# Side-chain substitutions at an antibody interface with an Mrr domain protein

The target is a restriction endonuclease type IV Mrr domain-containing protein.

Target sequence: MNRSLPESQEHQDLVSMMVRHFEKEGYTAINADIPGMTKPAIIYGTNRNHVPDLTAMKSSTFIILEAETSDTILDDHTTSQWSLFADAARKAGGEFHVVVPKGSRSVAEQRAANLGISIDTIWTPK

Starting antibody Fv, with heavy (HC) and light (LC) chains each numbered sequentially: VH: EVQLVESGGGLVQPGGSLRLSCAASGYDISIVPTNWVRQAPGKGLEWMGWIFGRADKTIYADSVKGRFTFSLDTSKSTAYLQMNSLRAEDTAVYYCARPERKTTLGYWGQGTLVTVSS VL: DIQMTQSPSSLSASVGDRVTITCKASQNINNYLAWYQQKPGKAPKALIYSASSLHSGVPYRFSGSGSGTDFTLTISSLQPEDFATYYCQQGYSNPLTFGQGTKVEIK

Every structure and binding outcome here comes from computation, and none has been measured.

## The loops around target M57 to F62

Against the starting design, our first template, HC N35Y+F52I is predicted to leave the antibody a far poorer binder. In the template, HC N35 grazes target S60, and HC F52 rests against target M57 and F62. The variant has no reliable pose. Crowding by tyrosine and loss of the phenylalanine ring are both plausible causes.

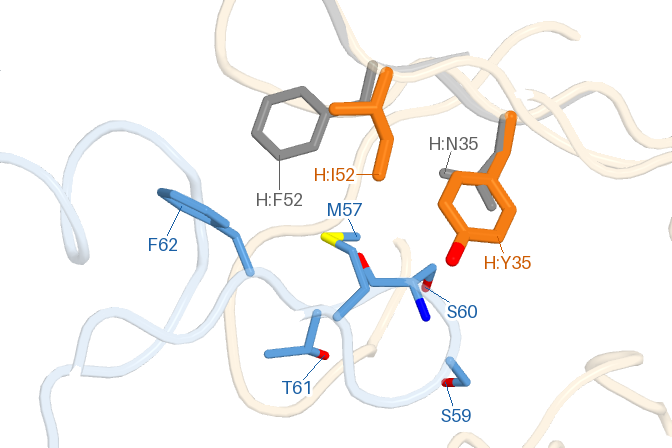
HC N35Y+F52I overlaid on the template pose near target M57, S60 and F62, with old side chains gray, new ones orange and target residues blue. Here and below, any dashes link polar atoms that lie close in one sampled model; the description keeps to bonds found in a majority of the models.

The thing to know about HC K57L is that it greatly weakens the predicted interaction. This CDR-H2 lysine only brushes target A29, yet with leucine the antibody cannot be placed confidently. So faint a contact does not explain the loss.

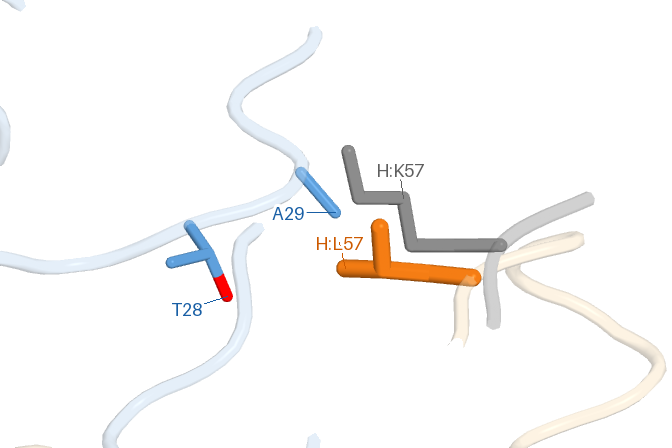
HC K57L beside target T28 and A29.

As a variant of the template, LC S93L+L96Y is expected to be a much weaker binder. Both CDR-L3 residues lightly touch target S59, and LC L96 also reaches target S60. No dependable pose emerges, perhaps because larger side chains fit poorly around these serines.

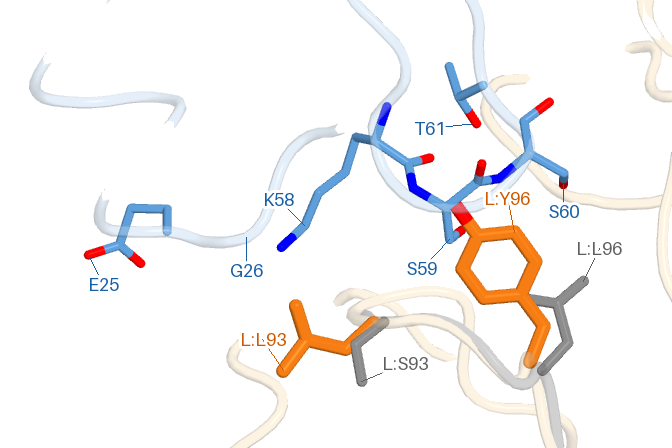
LC S93L+L96Y overlaid on the template pose near target K58, S59 and S60.

Relative to the template, HC N35S + LC Y32Q makes the modelled interaction far weaker. It shortens the side chain beside target S60 and removes the CDR-L1 ring lying against target K58. Rings pack well along a lysine's hydrocarbon stem, but with two substitutions and an uncertain pose, neither can be singled out.

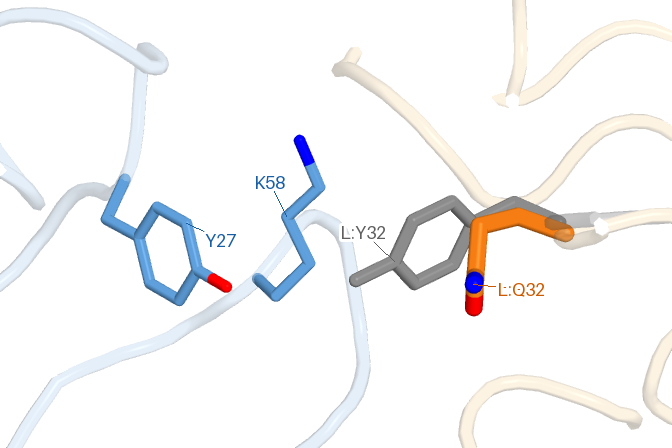
LC Y32Q overlaid on the template pose near target Y27 and K58.

With HC F52W+R98S, the antibody likely ranks far below the template in predicted binding. The ring against target M57 and F62 grows, and the arginine that hydrogen-bonds to the backbone of target K91 disappears. Either could matter, and there is no trustworthy pose to inspect.

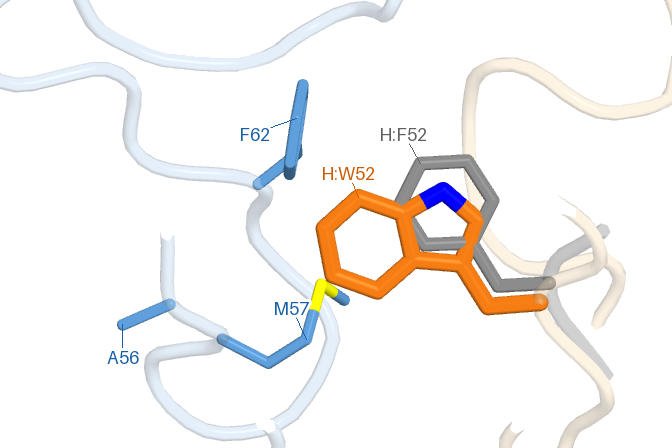
HC F52W overlaid on the template pose near target M57 and F62.

From what the model says, HC A55L+T104Q likely enhances binding. HC A55 merely skims target A29, whereas leucine reaches target M57 and F62, extending the hydrophobic cover from CDR-H2. In CDR-H3, HC T104 has no steady contact, but the longer glutamine hydrogen-bonds to target S59, T61 and the backbone of K58. Both are plausible contributors, and the gain comes despite HC R98 losing its bond to target K91. This variant becomes the template.

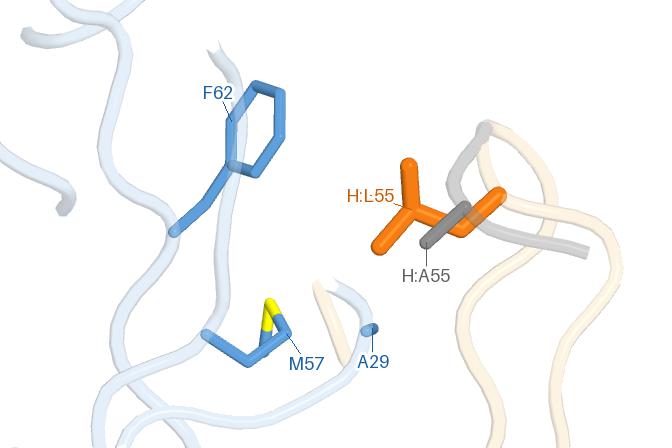
HC A55L with target A29, M57 and F62.

## Aromatic residues beside target K58 and S59

Against the new template, LC Y32W is predicted to make the antibody a better binder. Tyrosine lies against target K58, while the broader tryptophan spans target K58 and T61, which may explain the gain. Nearby, HC W50 gains packing against target S59, LC N94 hydrogen-bonds to that serine, and LC Y92 bonds to the backbone of target E25. The LC G91 backbone loses its bond to target S59. The substitution is carried forward.

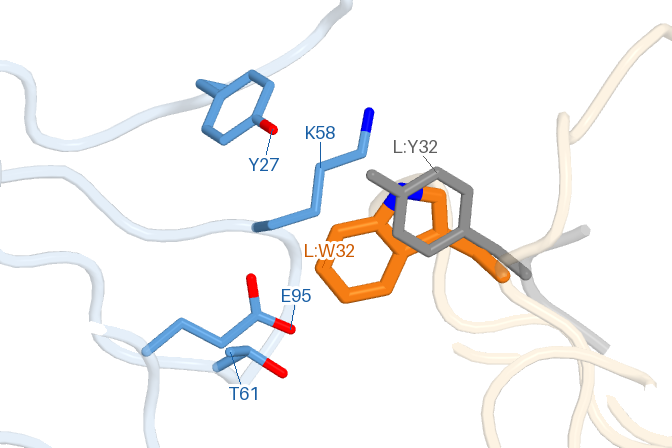
LC Y32W with target Y27, K58, T61 and E95.

The main point about HC W50V + LC G91S is that it sharply weakens the computed interaction. HC W50 covers target M57, S59 and S60 and hydrogen-bonds to the S59 backbone, while LC G91 scarcely meets target K58 and S59. Valine can supply neither that surface nor that bond, although serine could also disturb CDR-L3. The variant's pose is unresolved.

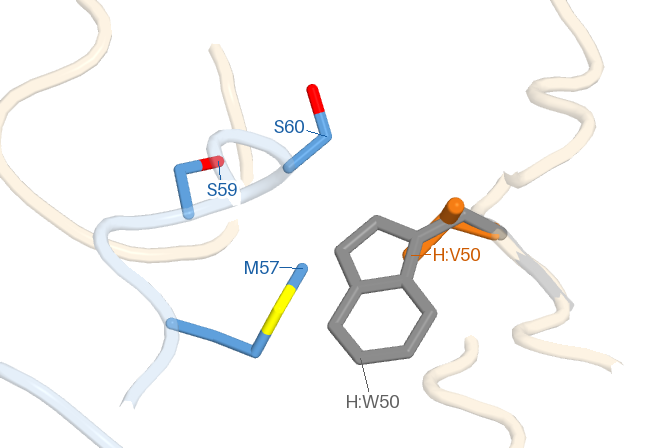
HC W50V overlaid on the template pose near target M57, S59 and S60.

## Contacts at target A29, F62 and G93

As a variant of the current template, HC K57L is a weaker predicted binder. The lysine now sits against target A29, which leucine hardly reaches. At target S59, the LC G91 hydrogen bond returns and the LC N94 bond goes. Leucine has fared worse in two backgrounds, suggesting that lysine's length or charge is useful here.

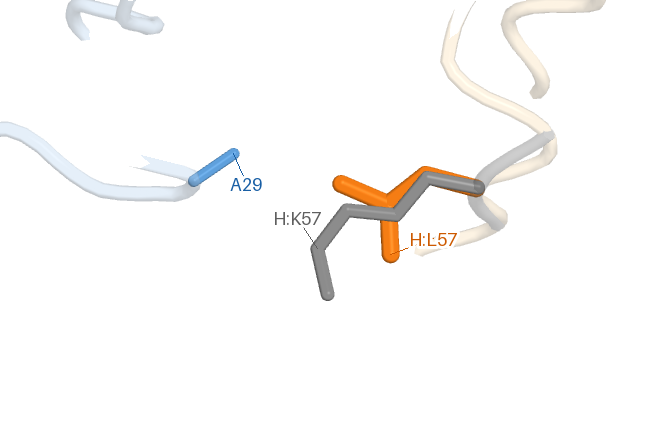
HC K57L beside target A29.

Relative to the template, HC E100Y makes the predicted interaction much weaker. Both side chains only graze target G93, but their CDR-H3 neighbors change. HC P99 loses its packing against target G93, HC K102 its salt bridge to target D120, and HC Q104 its bond to the backbone of target K58. New contacts from HC T103 to target S60 and T61 apparently do not compensate. A residue with little direct contact may still shape its loop.

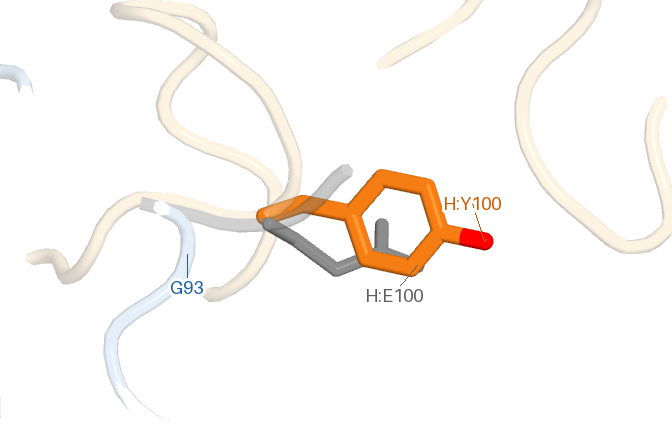
HC E100Y beside target G93.

With HC F52L, predicted binding likely falls far below the template's. This isolates the ring against target M57 and F62, and without it no convincing pose is found. Leucine is also hydrophobic, so the patch seems to need phenylalanine's particular size and flat shape.

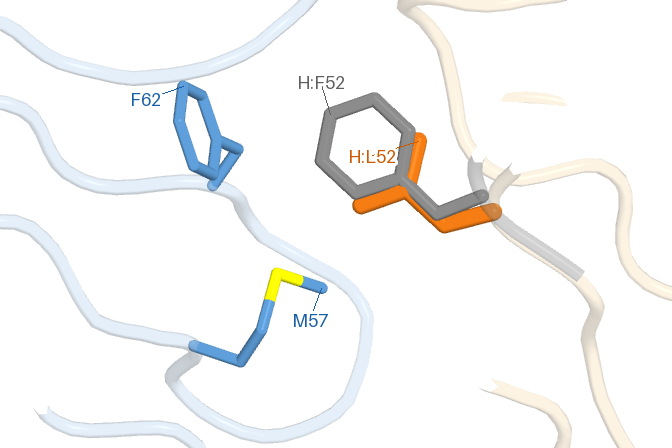
HC F52L with target M57 and F62.

According to the model, HC F52Q + LC Y92P likely diminishes binding greatly. Glutamine puts a polar group where the ring meets target M57 and F62. Proline constrains CDR-L3 and removes a tyrosine that hydrogen-bonds to target E25 and holds target K58 through packing and a backbone bond. The pose is uncertain, and the two effects cannot be separated.

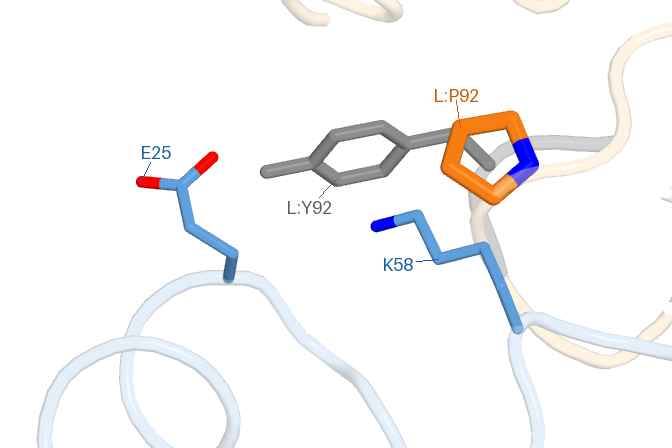
LC Y92P overlaid on the template pose near target E25 and K58.

Against the template, HC I31V+P99G is predicted to give a much poorer binder. HC position 31 keeps its faint contact with target K91 and A92, but glycine only brushes target S60 and G93, where proline fits against G93. HC R101 gains contacts with target G93, E95 and D120. However, HC K102 loses its salt bridge to target D120, and HC W50 and Q104 lose bonds to the target backbone. A looser CDR-H3 is one possible explanation.

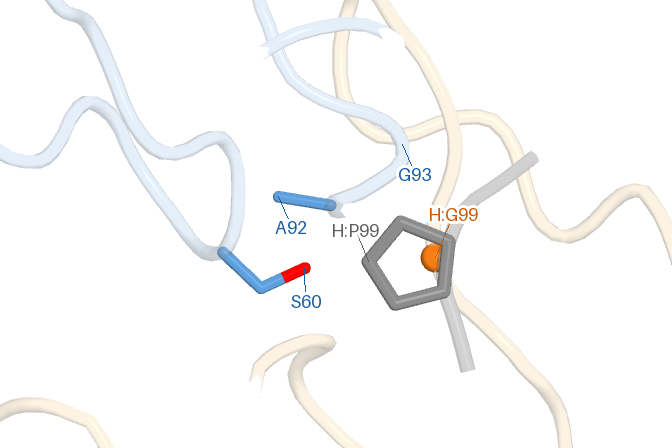
HC P99G with target S60, A92 and G93.

## Polar contacts at target S59, E25 and D120

The thing to know about LC N94D+L96Q is that it strengthens the predicted interaction. Aspartate preserves asparagine's packing and hydrogen bond at target S59. Glutamine replaces leucine's packing there with hydrogen bonds to target S59 and S60. HC N35 and Q104 also gain bonds to target S60, and HC R101 forms a salt bridge with target D120, although HC W50 loses its bond to the target backbone. Polar partners seem to suit these serines, though neither substitution is tested alone. Both enter the template.

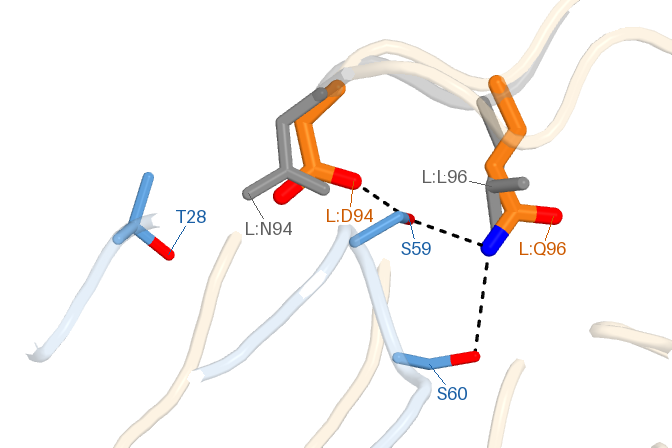
LC N94D+L96Q with target T28, S59 and S60.

As a variant of this template, LC Y92R+D94G is expected to bind more weakly. Arginine forms a salt bridge with target E25 and bonds to the backbone of target K24 and E25, but gives up tyrosine's hold on target K58. Glycine loses aspartate's contacts with target S59. Although LC W32 and HC Q104 gain some packing, HC P33, N35 and W50 each lose a contact with target S59 or S60. The new charge pair apparently cannot make up for the losses around this loop.

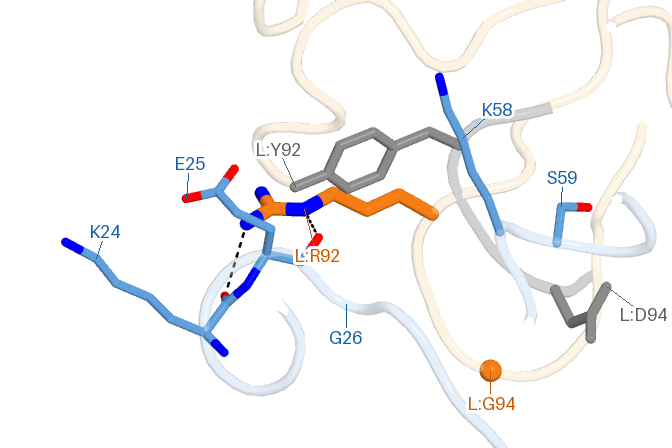
LC Y92R+D94G with target K24, E25, K58 and S59.

Relative to the template, HC V32P+R101G makes the modelled interaction neither clearly stronger nor weaker. Proline rests against target A92 as valine does. Glycine gives up arginine's hydrogen bond to target S118 and salt bridge to target D120, and HC Q104 loses bonds to target S60 and T61. These losses may be offset as HC K102 pairs with target E95 and HC I31 settles against target A92. The template stays as it is.

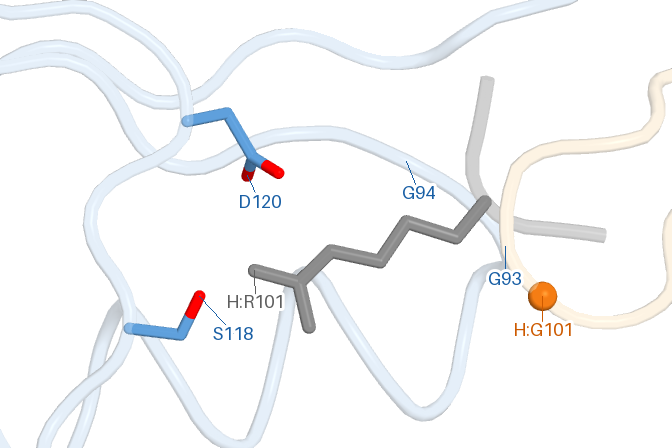
HC R101G with target G93, S118 and D120.

## The whole interface

The best design carries HC A55L+T104Q and LC Y32W+N94D+L96Q. It is predicted to bind far better than the starting design, with a confidently modelled interface.

Final sequence: VH: EVQLVESGGGLVQPGGSLRLSCAASGYDISIVPTNWVRQAPGKGLEWMGWIFGRLDKTIYADSVKGRFTFSLDTSKSTAYLQMNSLRAEDTAVYYCARPERKTQLGYWGQGTLVTVSS VL: DIQMTQSPSSLSASVGDRVTITCKASQNINNWLAWYQQKPGKAPKALIYSASSLHSGVPYRFSGSGSGTDFTLTISSLQPEDFATYYCQQGYSDPQTFGQGTKVEIK

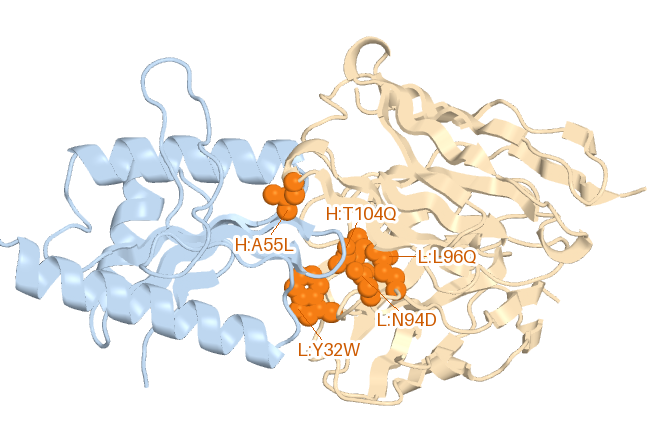
The final complex, with the target pale blue, the antibody pale orange and side chains that differ from the start as orange spheres.

The predictions favor hydrophobic cover over target M57 and F62, supplied by tryptophan at HC 50, phenylalanine at HC 52 and leucine at HC 55. Around target S59, S60 and T61, they favor hydrogen-bonding side chains: HC N35 and Q104, with LC D94 and Q96. Target K58 suits the aromatic pair LC W32 and Y92, while a basic CDR-H3 residue such as HC K102 complements target E95 and D120. Of these preferences, only HC F52 and LC W32 rest on single substitutions.

The predictions argue against leucine at HC 52 or 57 and tyrosine at HC 100. More tentatively, because the evidence comes from pairs, they disfavor shrinking HC W50, replacing HC P99 with glycine, crowding the target's serines with new rings, or trading contacts at target K58 and S59 for a salt bridge to target E25.